# Side-chain choices in a minibinder for a universal stress protein

The target was a universal stress protein from Oceanospirillales, or possibly one domain of it. Its site combined a largely hydrophobic helical surface with a short strand and loops offering polar side chains and exposed backbone.

Target sequence: MALPEINTILYTTSLGKHTRPVFRHAVKLAKALNAKIVMLHVVEPIGEMGSALIKNYLPTDLVKKMHDEGIEQIHQEMHQRIEKFCEEELNSLPGSIDLDIEYVIIEGNHTDSILNEAKKRDIQMIVMGAENTFGRHSHTTQQVAKHAKVPVVIVPTGKQFT

Starting binder, with 77 residues and three helices: GQAERELEADLQKQRRLGYPEAYVQTFRRLAELYMKYSRGESPLTLAQLEKQGADLFAELFRLQDESYDQREAVAAQ

In silico complex, binder last:
């Protein structure tokens, strides 16, 4: 039996603070494996409270325009933020880092989106942080690890969240 | 009035679900923007209303995104 090939790594991020150790592990692995990184951020669809706002307080004829313009603005903002984070982190590392990186923003459920993108893109490894922003084990990370069909590298983010 | 009481109830529900106060106040501003406009109490044109509404929606999406971990933590309790 041959060793598995690892050509593409999925790195997923909340774009929150304290994501640096997780990204640095993804970079180290990508360099060592000569692998591409897909940097994924998932944006939730309008939730229950957003739906209540539309239903109860805004007229239907205005809501489509406001909502569509609002979500387009946030998708562009998130794409710019993930690119900026990546550039800043790579520029802060010693030496020359030459990596093939793709930036992806997806609207949907967090766990389902991560698992579906991993399957769709033939990802061989997922890299995620162990803790959420409150220092507790991330439910999304636990669910991805439970259901993924590829190895999941879970990186501790430390105590700075407590 | 009745609309104001319903809004306050929705705002309290947001707090219980783990939405940050910034989200709560942004939600209030968007709801009140329309309520004032519909009552003839706003100097805004329709185009100005739509622009301010779009900006507030973008802020709600941003704050929703940033609140995900807190809302998950609340739900797990």

All structures were computed, and the changes in binding inferred from them have not been tested in the laboratory. Each mutant was built from and compared with the current lead, initially the starting binder.

## The third helix and its neighbors

Tryptophan in place of binder Asp69 was predicted to leave binding about the same. Aspartate had hydrogen-bonded to target Thr133, whereas the indole lay against target Ser14, Ser138 and Thr140. New packing may have offset the lost polar contacts. The substitution was not kept.

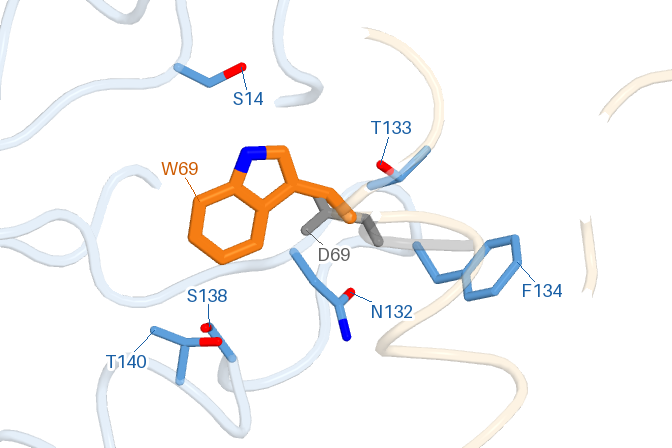
Tryptophan (orange) in place of binder Asp69 (gray), with target Ser14, Thr133, Ser138 and Thr140 (blue). Only one of the repeated predictions is pictured each time, with dashes for its possible hydrogen bonds; the text counts only contacts that most of the models share.

Aspartate in place of Phe61, with lysine in place of Arg62, was predicted to weaken binding. The phenyl ring had nestled among target Ile46, His67, Gly70, Ile71 and Ile74, a mostly nonpolar pocket ill suited to a small, charged group. Lysine also lost arginine's salt bridge to target Glu77, so either substitution could have been responsible.

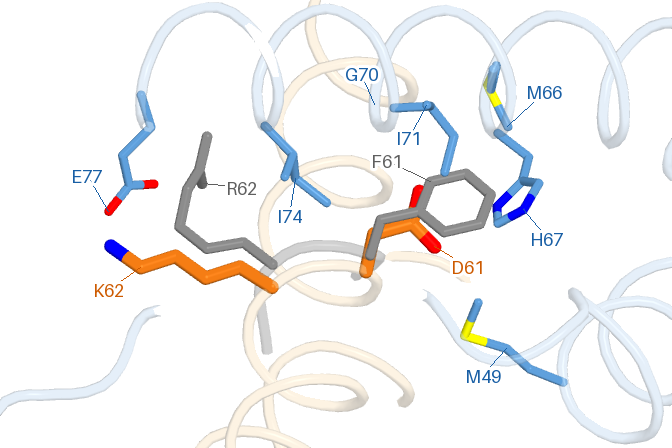
Aspartate and lysine in place of binder Phe61 and Arg62, with target His67, Ile74 and Glu77.

With glutamate in place of Asp69, predicted binding was essentially unchanged. The longer acid preserved the hydrogen bonds to the side chain and backbone of target Thr133. The current lead retained aspartate.

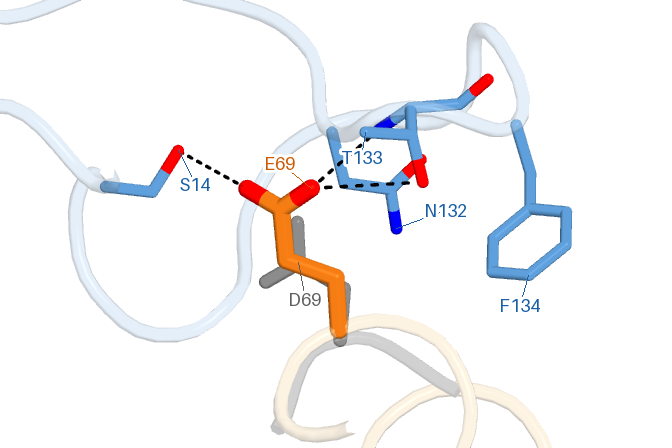
Glutamate in place of binder Asp69, with target Asn132, Thr133 and Phe134.

A mutant carrying valine in place of Leu30, glycine in place of Ala58 and tyrosine in place of Phe61 was predicted to bind more weakly. Valine still met target Leu53, but glycine gave up most of alanine's contact with target Gly70 and Gln73. Tyrosine added a hydrogen bond to target His67, perhaps too little to repay burying a hydroxyl and putting flexible glycine in a helix.

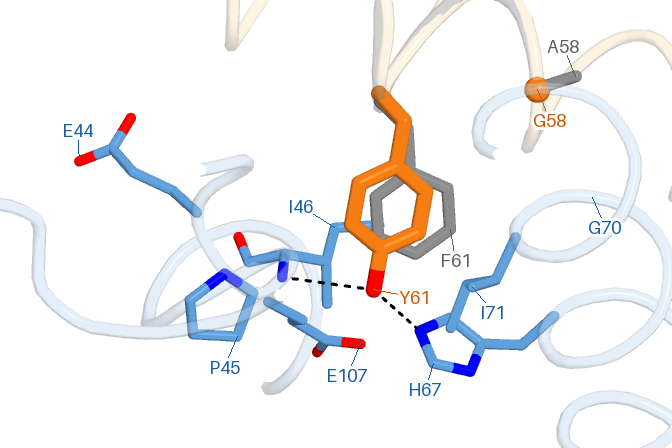
Tyrosine and glycine in place of binder Phe61 and Ala58, with target Ile46, His67 and Gly70.

Serine in place of Glu50, tyrosine in place of Gly53 and threonine in place of Asp65 together weakened predicted binding. Tyrosine reached target Leu58, Leu62 and Met66, but serine lost the salt bridge to target Lys65 and threonine the hydrogen bond to target His41. The binder also shifted position, further obscuring the cause.

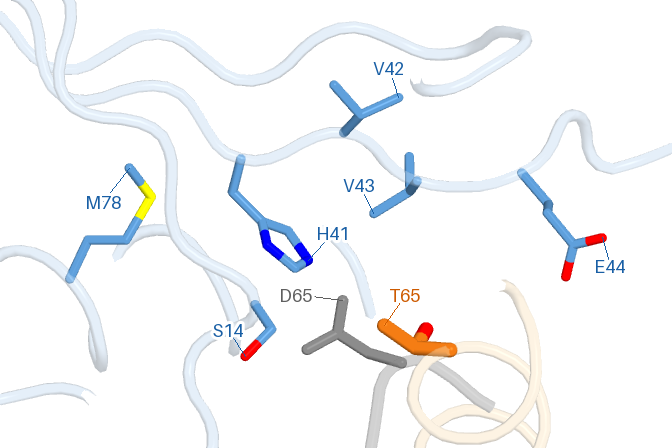
Threonine in place of binder Asp65, with target His41 and Met78.

Proline in place of Leu30, alanine in place of Glu50 and asparagine in place of Phe57 were predicted to weaken binding greatly. This mutant could not be placed reliably on the target, so its contacts were unknown. Proline may have disrupted the second helix while the other substitutions removed a charge and an aromatic surface.

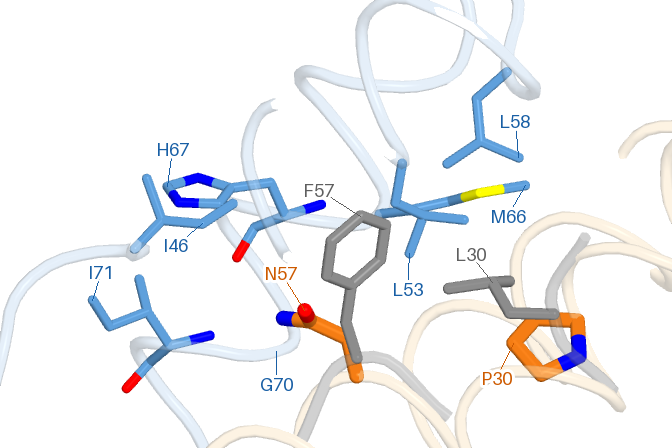
Asparagine and proline in place of binder Phe57 and Leu30, overlaid on the current lead's pose, with target Leu53, Leu58 and Met66.

## The flanks and center of the site

Aspartate in place of Glu6 made little difference to predicted binding. Both residues hydrogen-bonded to target Tyr57 through the binder's backbone, which probably made side-chain length unimportant. Glutamate stayed.

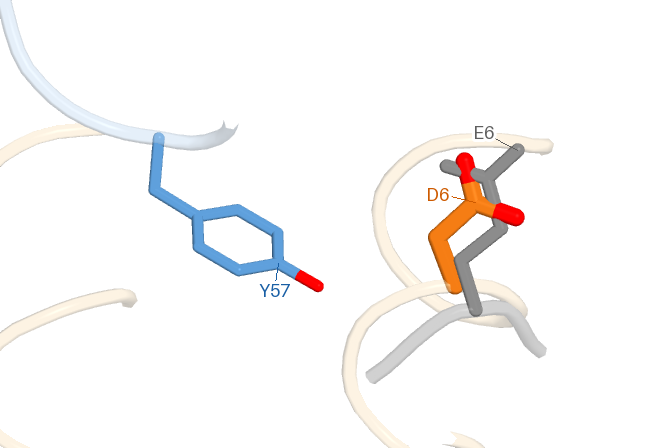
Aspartate in place of binder Glu6, with target Tyr57.

Combining leucine in place of Asp10, methionine in place of Gly53 and serine in place of Tyr68 was predicted to weaken binding sharply. Leucine could not keep the hydrogen bond to target Tyr57. Serine bonded to target His110 but lost tyrosine's contacts with target Glu44 and Thr140. Methionine's new packing against target Leu58, Leu62 and Met66 apparently did not compensate.

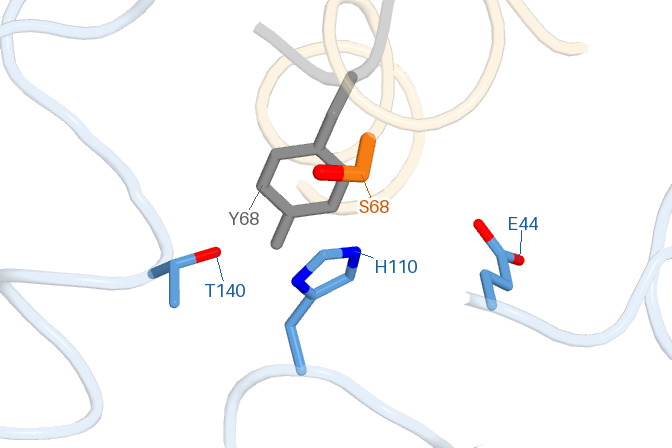
Serine in place of binder Tyr68, with target Glu44, His110 and Thr140.

Aspartate in place of Gln64, paired with tyrosine in place of Gln70, was expected to weaken binding. Tyrosine maintained contact with target Phe134, but aspartate lost the hydrogen bond to the backbone of target Pro45. The salt bridge from binder Arg71 to target Glu44 also disappeared, suggesting that an added negative charge was unwelcome there.

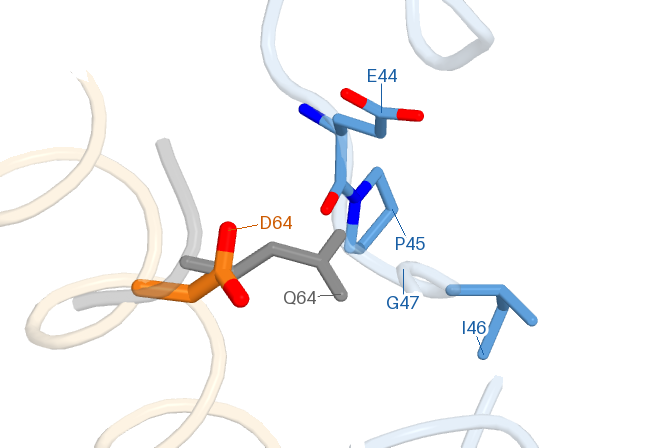
Aspartate in place of binder Gln64, with target Glu44 and Pro45.

With valine in place of Phe57 and tyrosine in place of Gln64, predicted binding became far weaker. Phenylalanine had spanned target Leu53, Leu58, Val63, Met66 and His67, of which valine reached only Met66. Tyrosine lay along the target's Pro45 loop without glutamine's hydrogen bond, and binder Phe61 lost contact with target Gly70 and Ile74.

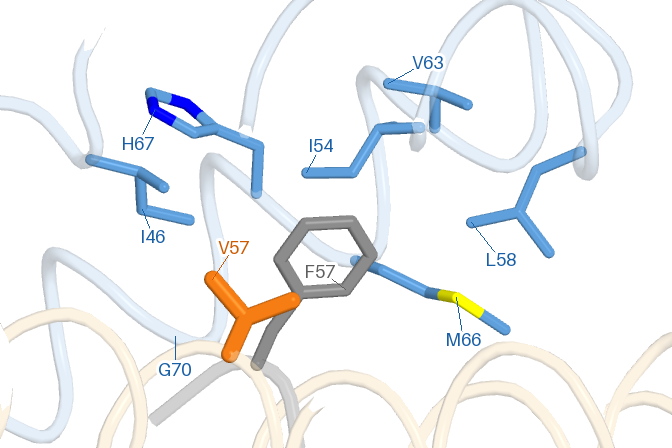
Valine in place of binder Phe57, with target Leu58, Val63, Met66 and His67.

Arginine in place of Phe27, isoleucine in place of Tyr34 and glutamine in place of Phe57 left predicted binding roughly level and were not retained. Aromatic contacts with target Leu53 and Tyr57 disappeared, but arginine bonded to the backbone of target Glu48, isoleucine met target Leu58 and Met66, and glutamine still reached target Met66 and His67. These contacts may have made up for the missing rings.

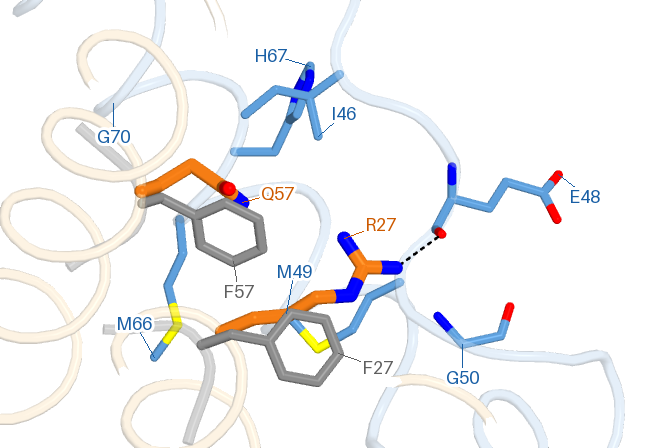
Glutamine and arginine in place of binder Phe57 and Phe27, with target Glu48, Met49, Met66 and His67.

## The helical surface and the strand

Glutamate in place of Asp10, together with arginine in place of Lys13, was predicted to strengthen binding, and this mutant became the current lead. Glutamate exchanged a hydrogen bond to target Tyr57 for packing against target Met49, Gly50 and Leu53. Arginine stayed beside that methionine but lacked lysine's salt bridge to target Glu48. Binder Phe27 and Leu30 now reached target Ile54, so the benefit may have come from broader repacking.

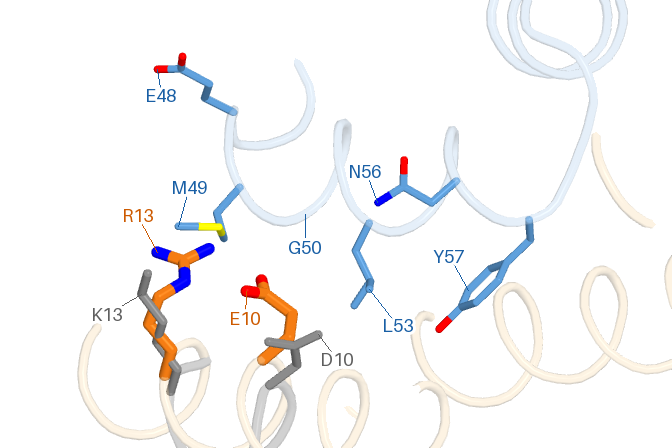
Glutamate and arginine in place of binder Asp10 and Lys13, with target Glu48, Met49, Leu53 and Tyr57.

Methionine in place of Leu46, histidine in place of Asp65 and phenylalanine in place of Tyr68 were predicted to weaken binding. Methionine preserved contact with target Leu62. Histidine hydrogen-bonded to the backbone of target Ser14 instead of to target His41, and phenylalanine lacked the hydroxyl that had engaged target Thr140. Those polar changes were plausible causes.

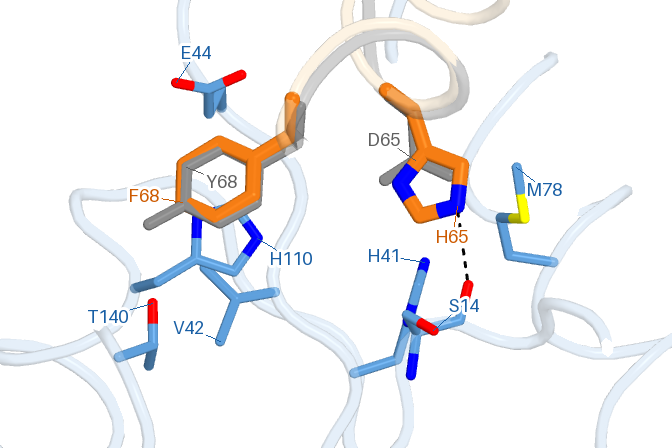
Histidine and phenylalanine in place of binder Asp65 and Tyr68, with target Ser14, His41 and Thr140.

Phenylalanine in place of Tyr34 strengthened predicted binding and was carried forward. Both rings touched target Ile54, Tyr57, Leu58, Val63 and Met66, while binder Phe57 regained contact with target Val63. Removing the hydroxyl probably reduced the cost of burying the ring in this hydrophobic patch.

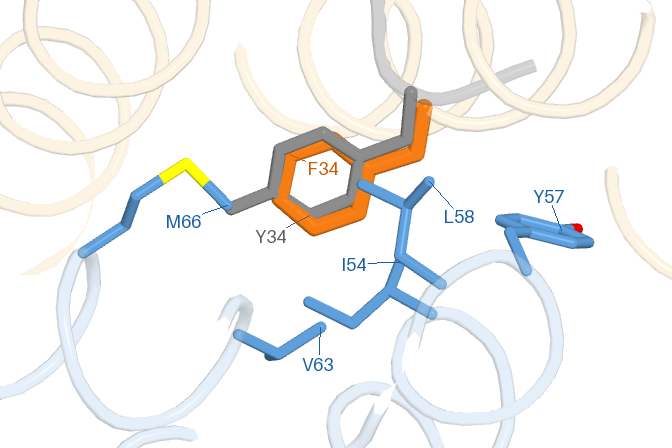
Phenylalanine in place of binder Tyr34, with target Ile54, Tyr57, Leu58, Val63 and Met66.

Threonine in place of Glu10, tryptophan in place of Phe34 and tyrosine in place of Phe57 were jointly predicted to weaken binding. Threonine lost target Leu53, tryptophan lost target Tyr57, and tyrosine traded target Ile54 and Val63 for Ile46. The larger rings may have fitted less well, although neither was tested alone.

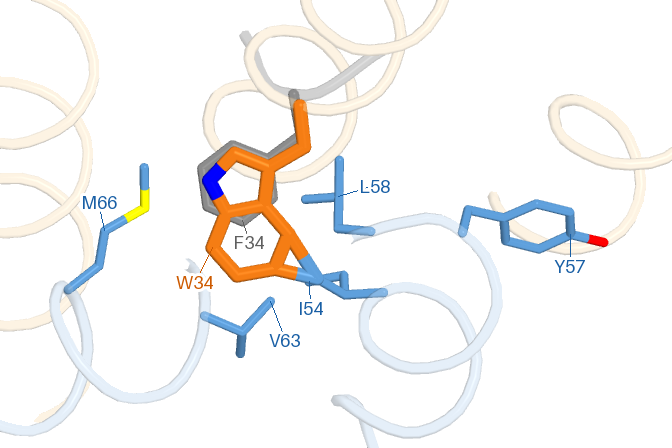
Tryptophan in place of binder Phe34, with target Ile54, Tyr57 and Met66.

## The target's loops

Glutamate in place of Met35, arginine in place of Gln64 and tyrosine in place of Glu72 were predicted to strengthen binding, and all entered the current lead. Glutamate kept contact with target Tyr57, and tyrosine added a hydrogen bond to target His139. Arginine preserved glutamine's bonds to the backbone of target Glu44 and Pro45 while bringing a positive charge near that acidic residue. Their individual contributions remained unresolved.

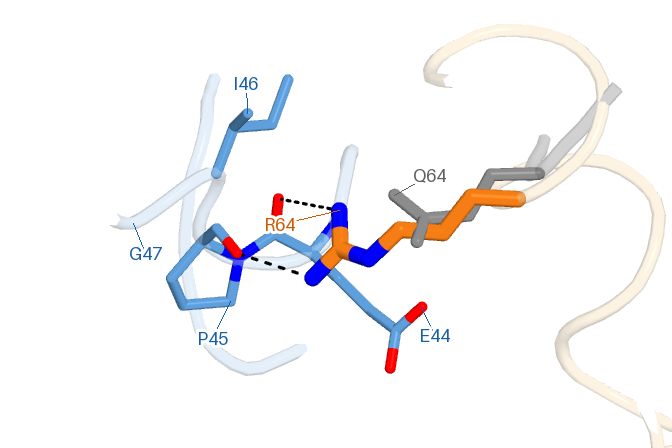
Arginine in place of binder Gln64, with target Glu44, Pro45 and Ile46.

Lysine in place of Arg64 was predicted to weaken binding, so arginine remained. Lysine kept the charge and the bond to the backbone of target Pro45, but not the bond to target Glu44. Arginine's branched end, like glutamine's, seemed better able to bridge this stretch of backbone.

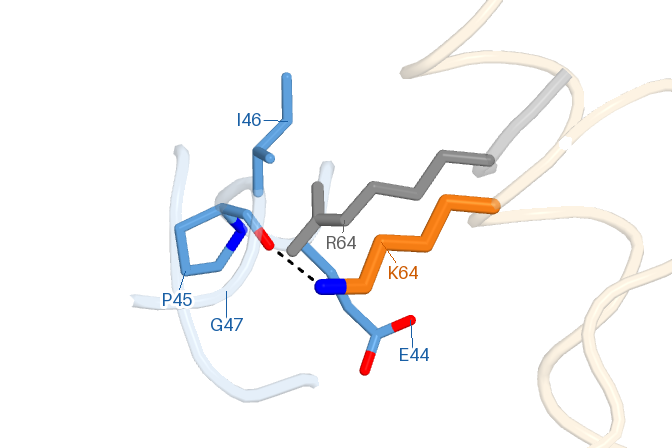
Lysine in place of binder Arg64, with target Glu44, Pro45 and Ile46.

## The whole interface

The best design differed from the start by carrying Glu10, Arg13, Phe34, Glu35, Arg64 and Tyr72. Its interface was modeled with confidence, and it was predicted to bind far more strongly than the starting binder.

Final sequence: GQAERELEAELQRQRRLGYPEAYVQTFRRLAELFEKYSRGESPLTLAQLEKQGADLFAELFRLRDESYDQRYAVAAQ

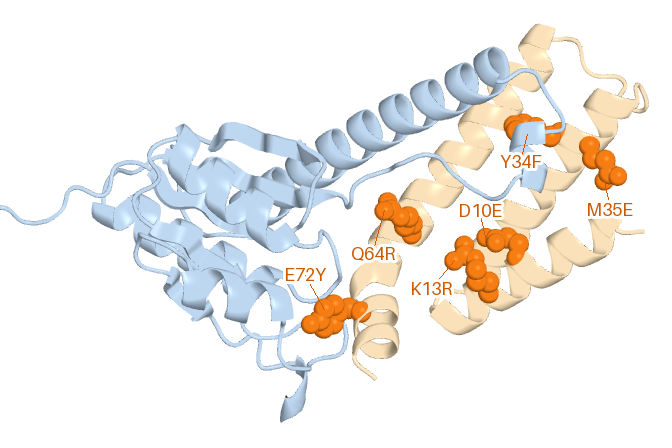
The final complex, with the target pale blue, the binder pale orange and side chains differing from the start as orange spheres.

The predictions favored phenylalanine at binder positions 34 and 61, against the target's hydrophobic helical surface. Around this core they favored polar groups of suitable reach: binder Arg64 along the loop backbone, Asp65 at target His41, and Glu50 and Arg62 opposite complementary charges. Binder Tyr68 was worth retaining, while Glu10 with Arg13, and Glu35 with Arg64 and Tyr72, were favored as groups. Only the preferences for Phe34 over tyrosine and Arg64 over lysine rested on single substitutions.

Binder positions 6 and 69 tolerated the replacements tried. Phenylalanine was a sound choice at position 57, although glutamine served alongside changes in the second helix. With the caution due to combined substitutions, the predictions argued against acids at positions 61 and 64, small side chains at 57 and 68, bulky ones at 53, and proline or additional glycine within the helices.